Q: The target is a ferroxidase from a flowering plant (Mesangiospermae), possibly just one domain of it: MFPTFPLTLQNQVLTLRLGELGTYVVNKQAPNRQIWLSSPVSGPSRFDWDAPTNCWIYRRTGANLVELLEKEIGELCGTPVELS

The starting binder is a nanobody: QVQLVESGGGSVQAGGSLRLSCAASGSTSSINTYGWFRQAPGKEREGVAALLPFFGSTYYANSVKGRFTVSLDNAKNTVYLQMNSLKPEDTALYYCAARLGLAFHLLVKEEYQYWGQGTQVTVSA

Backbone model:
Amino acid sequence: MFPTFPLTLQNQVLTLRLGELGTYVVNKQAPNRQIWLSSPVSGPSRFDWDAPTNCWIYRRTGANLVELLEKEIGELCGTPVELS
Amino acid sequence: QVQLVESGGGSVQAGGSLRLSCAASGSTSSINTYGWFRQAPGKEREGVAALLPFFGSTYYANSVKGRFTVSLDNAKNTVYLQMNSLKPEDTALYYCAARLGLAFHLLVKEEYQYWGQGTQVTVSA
């Protein structure tokens, strides 16, 4: 079960509302140095800070968080997105 | 409402360095995108660098990669642009910009909602 704590970390939750395309919720978990993602495309996942590369990495797949968002949002919106 | 005030501009010889500052005030906790833009006389305002505070990530125009670094001091709500190895073609009025949401095209001026008045950078040969 992937926990969600948006209300307990007021400045640690980013919500991306794409209307009928869905909503992304990105929640920083500062004690663990993690970001927890709820994606309308790929579902829940969590990313660890990778100090050598200065990015957020999903250890299971090696995916970069910002690159994942760029790809998914671009596909949902039908236009390129440049976040990285 | 957000206000942005740039400072740190000036004149420098080619190869030199300058650090620009952009002090943000007002509803700054809602800013999710910062950008630096520049405009040379007779040219369109162009994107130079951007920073996404939530992710701690940065993005740069190809013309400045490796020479410019954008950073944020959250405690001071101040964004910096460290400009190294400056060239005469970097001469421009530099603007700080902000968006409350995420910009989907980080170097596109139309994505930004708030703008400073600009600070002049002049690089002599």

How does it sit?

A: The structures and changes in binding here all come from computation, not measurement, and numbering runs sequentially along each chain. In the binder's CDR2, F54 lies against the target's Q12, L14, V26 and K28, F55 against L14, L65, V66 and L69, and Y59 against S84. In CDR3, F104 meets the target's I73 and V81, while H105 and L106 follow its tail. Hydrogen bonds link binder F54, F55, F104 and H105 to target K28, W56, E82 and P80, respectively.

Q: Binder G101, in CDR3, has no stable contact with the target. What does G101->I do?

A: Predicted affinity decreases sharply, and the complex can no longer be modelled reliably. Lost contacts cannot explain it; the loop may need glycine's flexibility or small size.

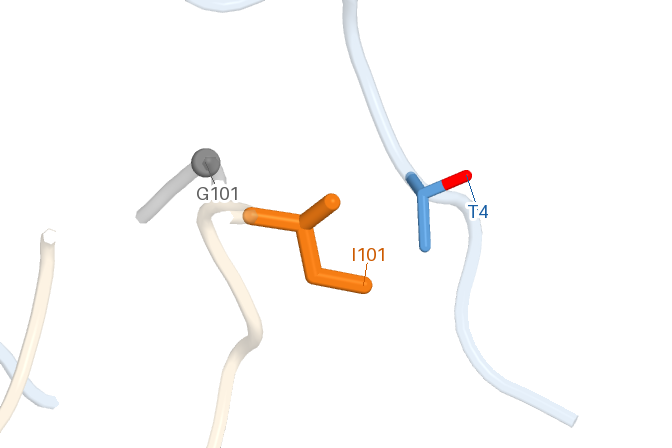
G101->I near target T4, with the old side chain gray, the new one orange and target residues blue. In every panel, a dashed line is a polar contact in that particular model; the discussion ignores those that don't recur across predictions.

Q: Binder S29, in CDR1, also lacks a lasting contact. What about S29->R?

A: There is a large decrease in predicted affinity, with no dependable placement of the binder. The contacts offer no explanation, though arginine's length or charge may be unwelcome.

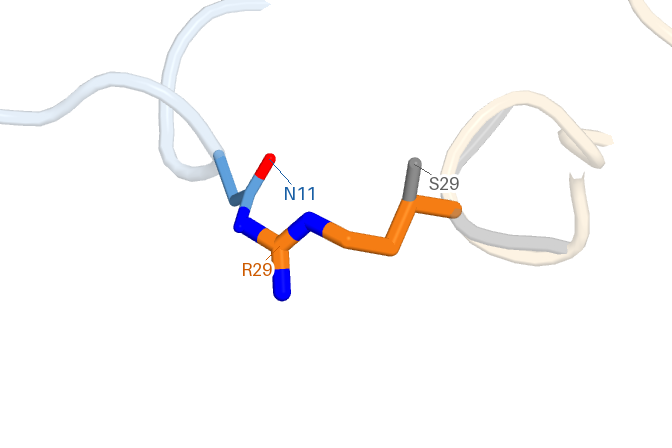
S29->R near target N11, overlaid on the earlier complex.

Q: Binder F54 rests on the target's strands around L14 and V26, and F104 on its I73 and V81. What if F54->Q comes with F104->L?

A: Predicted affinity decreases steeply, and the binding arrangement becomes uncertain. Two aromatic rings leave largely greasy surfaces at once, so neither substitution can be singled out.

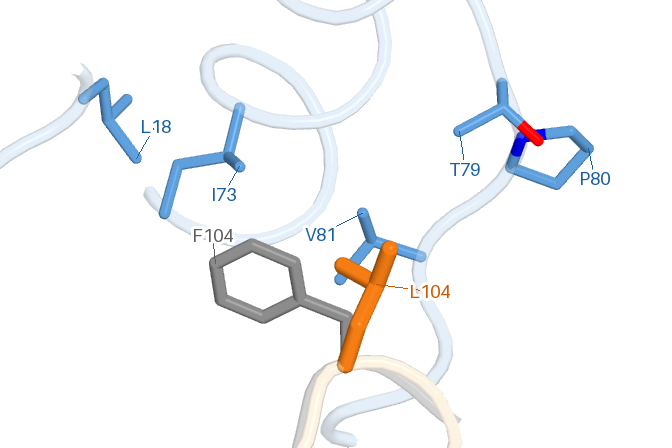
F104->L with target I73 and V81, overlaid on the earlier complex.

Q: Binder L106 lies against target E82 and L83. How does L106->V fare?

A: It greatly decreases predicted affinity, leaving no trustworthy model of the complex. Valine is shorter and branches nearer the backbone, which this particular interface may be too fragile to absorb.

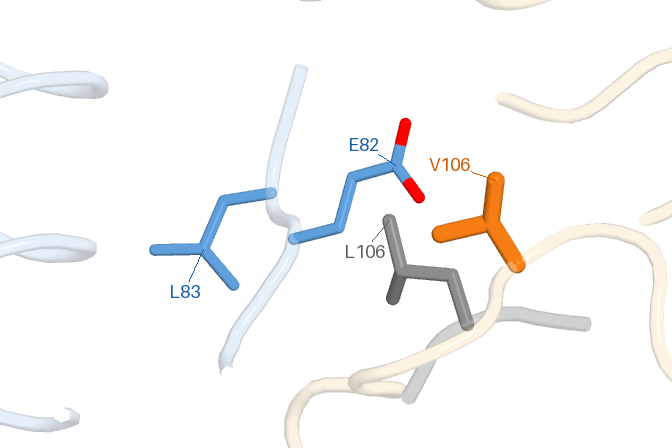
L106->V beside target E82 and L83.

Q: A design combines F54->L, on the target's strands, with L102->Q, where the binder's CDR3 only grazes target L14. What happens?

A: Predicted affinity decreases by a wide margin, and the binder has no clear placement. Leucine may cover the strands less well than a ring, or glutamine may be too polar for its surroundings.

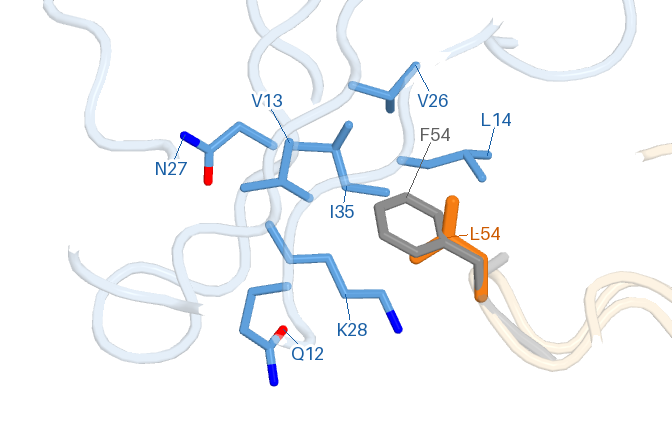
F54->L with target L14, V26 and K28, overlaid on the earlier complex.

Q: And L102->F alone, at that same light contact with target L14?

A: Predicted affinity is essentially unchanged, so the start remains the working design. The ring reaches target L7 and L83, suggesting that it fits this hydrophobic patch, but the added contact brings no evident benefit.

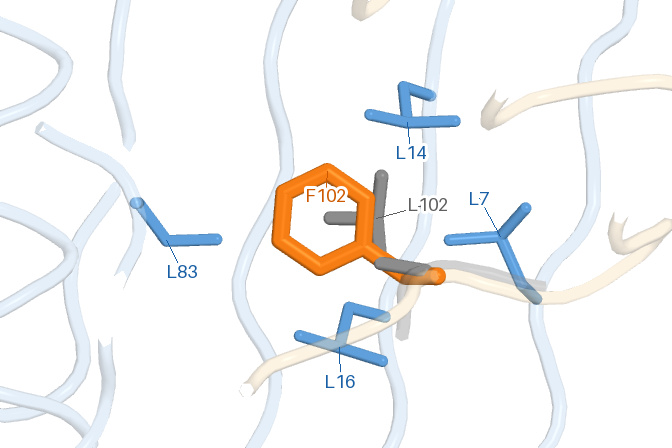
L102->F among target L7, L14, L16 and L83.

Q: What about F54->G with F104->M, replacing the binder's rings on target V26 and V81?

A: The decrease in predicted affinity is large, and no convincing complex emerges. Glycine removes a side chain entirely and methionine replaces a rigid ring with a flexible chain; either could loosen the packing.

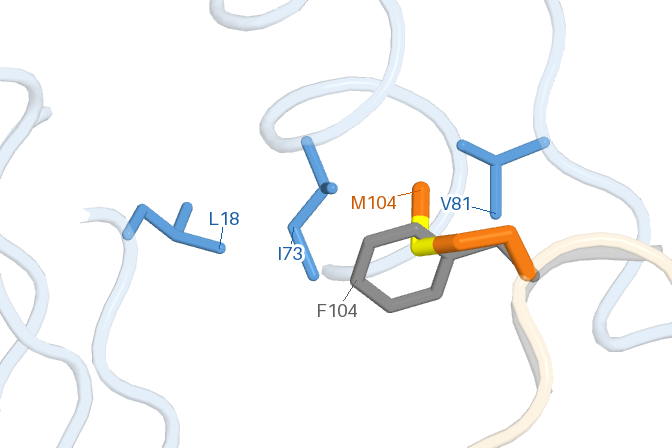
F104->M with target L18, I73 and V81, overlaid on the earlier complex.

Q: Binder P53, in CDR2, just brushes target K28. What follows from P53->Y?

A: Predicted affinity decreases, and the binder's position is in doubt. Proline restricts the backbone, so it may help present the neighboring F54 and F55.

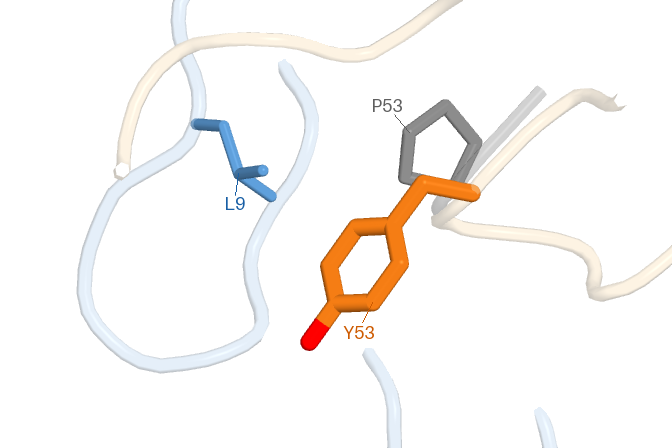
P53->Y near target L9.

Q: Binder H105 hydrogen-bonds to the backbone of target P80 and leans on E82. How does H105->N compare?

A: Predicted affinity decreases heavily, with no reliable structure to inspect. Asparagine can also donate a hydrogen bond, but perhaps lacks the reach or flat surface that histidine offers the tail.

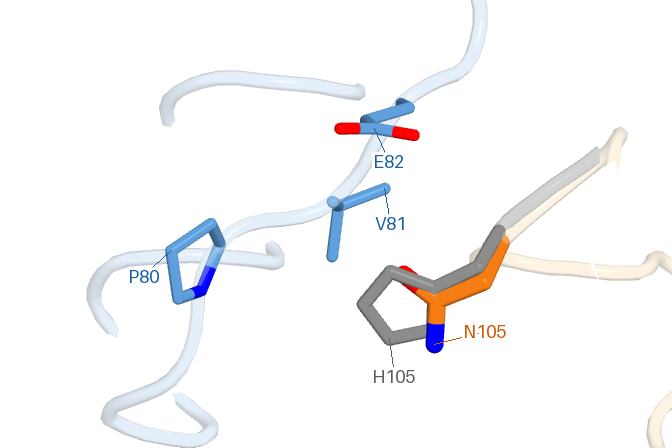
H105->N with target P80, V81 and E82, overlaid on the earlier complex.

Q: Binder L52 skims target L83, and F104 sits on I73 and V81. What do L52->I and F104->I do together?

A: They decrease predicted affinity and leave the docking uncertain. Both positions stay hydrophobic, so shape probably matters, though the two effects cannot be separated.

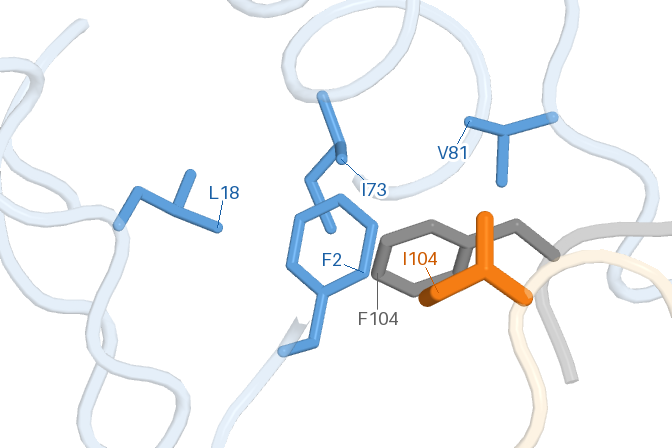
F104->I among target F2, L18, I73 and V81.

Q: What about F54->D alone, where the binder's ring covers target Q12, L14, V26 and K28?

A: A large decrease in predicted affinity follows, without a credible bound structure. Although target K28 offers an opposite charge, the site probably needs nonpolar cover for L14 and V26, which a short carboxylate cannot give.

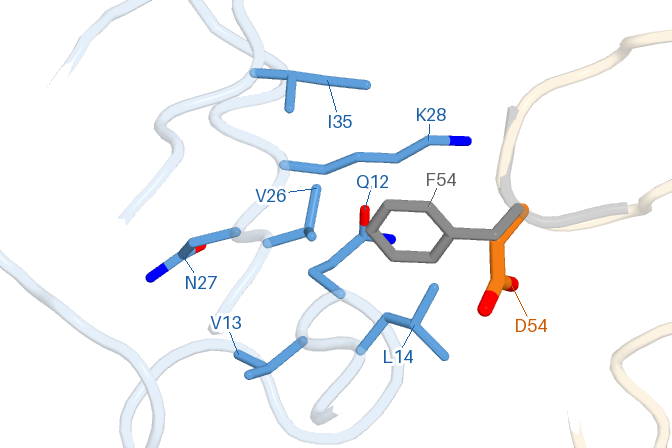
F54->D with target L14, V26 and K28, overlaid on the earlier complex.

Q: Binder L102 lightly touches target L14, and L106 rests on E82 and L83. What comes of L102->W with L106->F?

A: Predicted affinity decreases strongly, and the models give no firm placement. Two larger side chains may crowd CDR3 against the target, but either could be responsible alone.

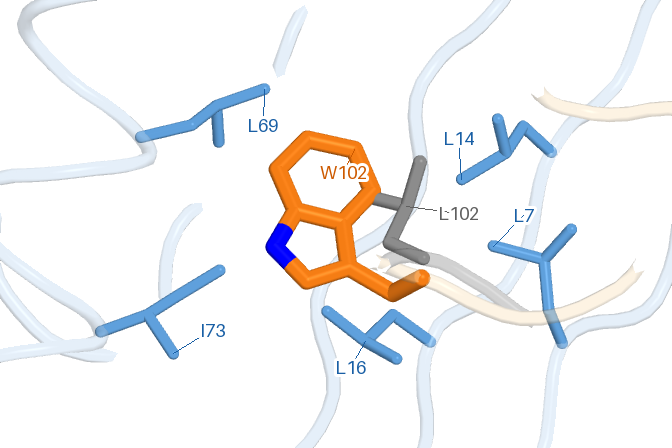
L102->W among target L7, L14, L16, L69 and I73.

Q: F54->T alters the binder's contact with the target's strands, and S57->W a CDR2 residue in faint contact with target V66. How does the pair do?

A: Again predicted affinity decreases greatly, and the complex is unresolved. That fits the other designs lacking F54, although tryptophan's bulk could contribute.

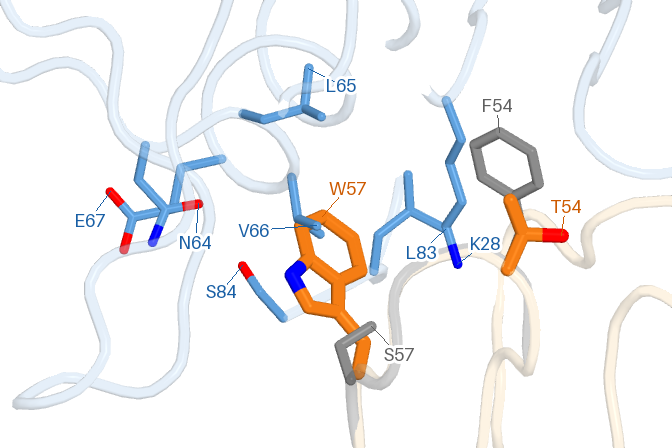
F54->T and S57->W with target K28, L65 and V66, overlaid on the earlier complex.

Q: F104->Y adds a hydroxyl to the binder's ring on target I73 and V81. What is the result?

A: Predicted affinity decreases sharply, with no secure binding arrangement. The hydroxyl may lack room or a hydrogen-bond partner in this nonpolar site.

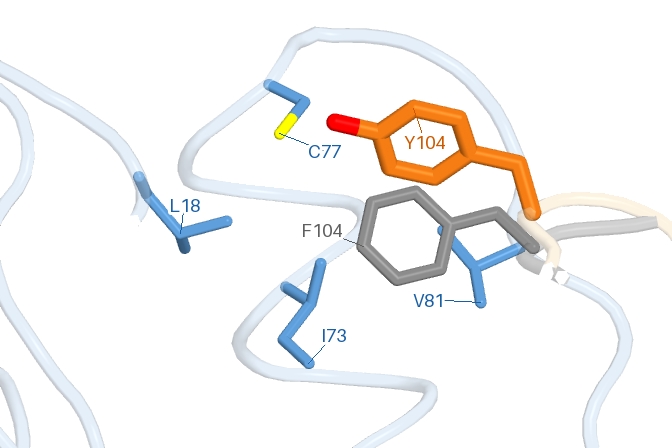
F104->Y with target L18, I73, C77 and V81, overlaid on the earlier complex.

Q: Binder N32, in CDR1, grazes target L14, while E111, in CDR3, makes no consistent contact. What about N32->F with E111->W?

A: Predicted affinity increases, and this becomes the working design. F32 settles on target L7, L9 and L14, and W111 on F2 and P3. Binder F55 also gains contact with target I35, L102 with L83, and F104 with C77. The new rings probably bury hydrophobic surface that the polar residues left unused, though their shares are unknown.

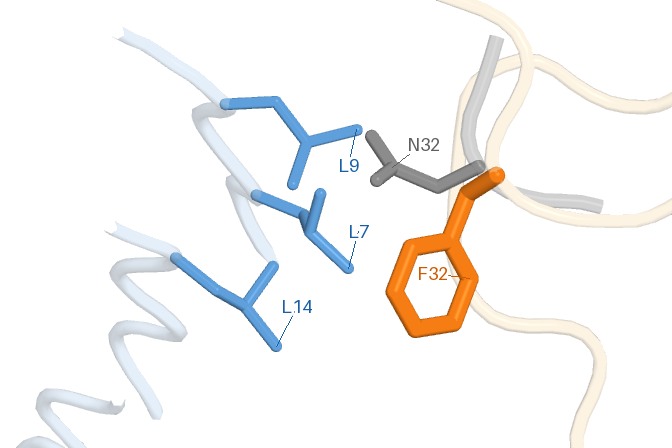
N32->F against target L7, L9 and L14.

Q: In that design, binder Y59 lies against target S84. What does Y59->K do?

A: It increases predicted affinity and is carried forward. K59 keeps the contact and adds a hydrogen bond to the backbone of S84. That residue ends the target chain as modelled, so a flexible, positive side chain may suit its terminal carboxylate. Meanwhile binder F32 gains target L83, L102 trades L83 for L16, and F55 loses I35.

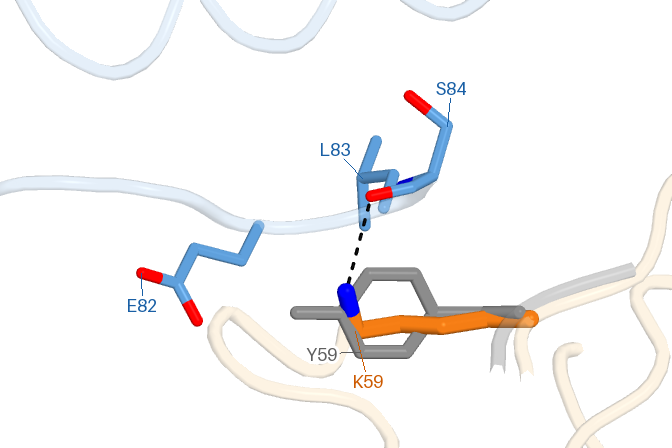
Y59->K beside target E82, L83 and S84.

Q: Binder S29 now brushes target L9. How does S29->G fare?

A: Predicted affinity stays about level, and the working design keeps serine. Glycine makes the same slight contact, while binder F55 regains target I35 and F32 loses L83. Serine's side chain seems to contribute little, so the earlier arginine probably introduced a problem of its own.

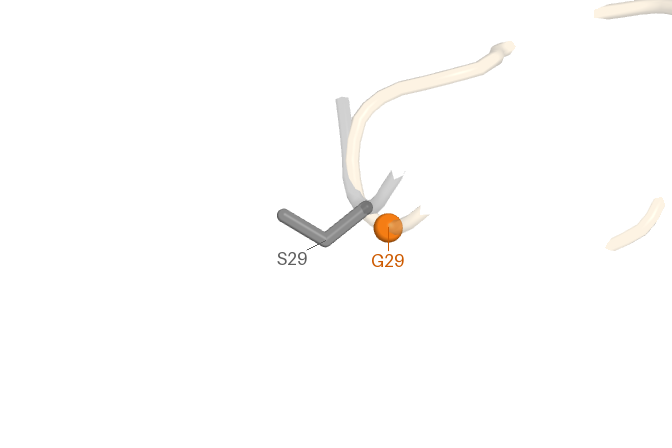
S29->G, with no target residue close enough to draw.

Q: Binder G56, in CDR2, hardly reaches target W49. L106 now shares a backbone hydrogen bond with target E82 and lies on L83. What happens with G56->E and L106->V?

A: Predicted affinity increases, and both enter the working design. E56 forms salt bridges with target K28 and R33 and rests against W49, while V106 keeps leucine's contacts. The charge pairing is the likelier source of the gain, but it is not isolated. Valine was very costly in the starting design, so its effect apparently depends on the rest of the interface.

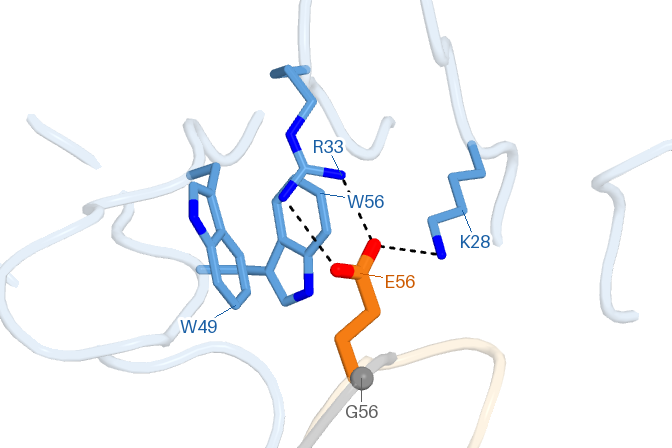
G56->E with target K28, R33, W49 and W56.

Q: Binder E56 holds those salt bridges, and F104 now touches target P3, F5, C77, T79 and V81. What about E56->G with F104->L?

A: Predicted affinity decreases, so neither is kept. G56 loses the salt bridges and only skims target N54. L104 retains the backbone bond to target E82 but packs against V81 alone, and binder F32 loses target L83. Lost charge pairing and reduced packing could both contribute.

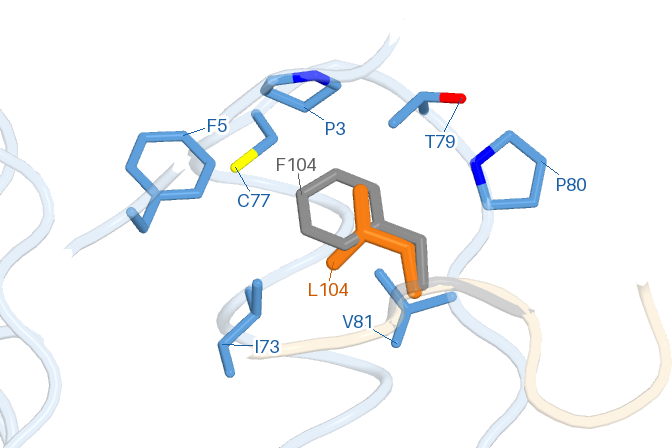
F104->L among target P3, F5, C77, T79 and V81.

Q: Which design is best overall?

A: The one carrying N32->F, G56->E, Y59->K, L106->V and E111->W. Its predicted affinity is far above the start's, and its interface is modelled with confidence: QVQLVESGGGSVQAGGSLRLSCAASGSTSSIFTYGWFRQAPGKEREGVAALLPFFESTKYANSVKGRFTVSLDNAKNTVYLQMNSLKPEDTALYYCAARLGLAFHVLVKEWYQYWGQGTQVTVSA

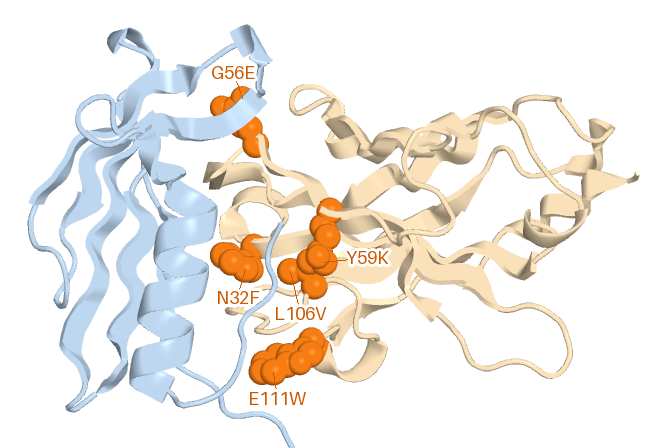
The final complex, with the target pale blue, the binder pale orange and the side chains that differ from the start as orange spheres.

Q: What does this target want from a binder?

A: The predictions favor aromatic rings on its hydrophobic surfaces. Binder F54 covers the strands around target L14 and V26, F55 reaches the helix at L65, V66 and L69, and F104 fits among P3, F5, C77 and V81. Every design replacing F54 or F104 has lower predicted affinity, though only aspartate at 54 and tyrosine at 104 appear alone, and F55 is never varied. F32 and W111, favored as a pair, extend the cover to target L7 and F2.

Around that core, the predictions favor matched polar groups: glutamate at binder 56 facing target K28 and R33, lysine at 59 by target S84, and histidine at 105 by target P80. Binder 104 and 106 make backbone hydrogen bonds with target E82, and 106 takes leucine or, in the improved interface, valine. Position 102 accepts leucine or phenylalanine.

They disfavor charge at binder 54, a hydroxyl on the ring at 104 and asparagine at 105. They also favor keeping G101, P53 and a small residue at 29, where bulkier replacements lower predicted affinity even though the originals make little or no contact.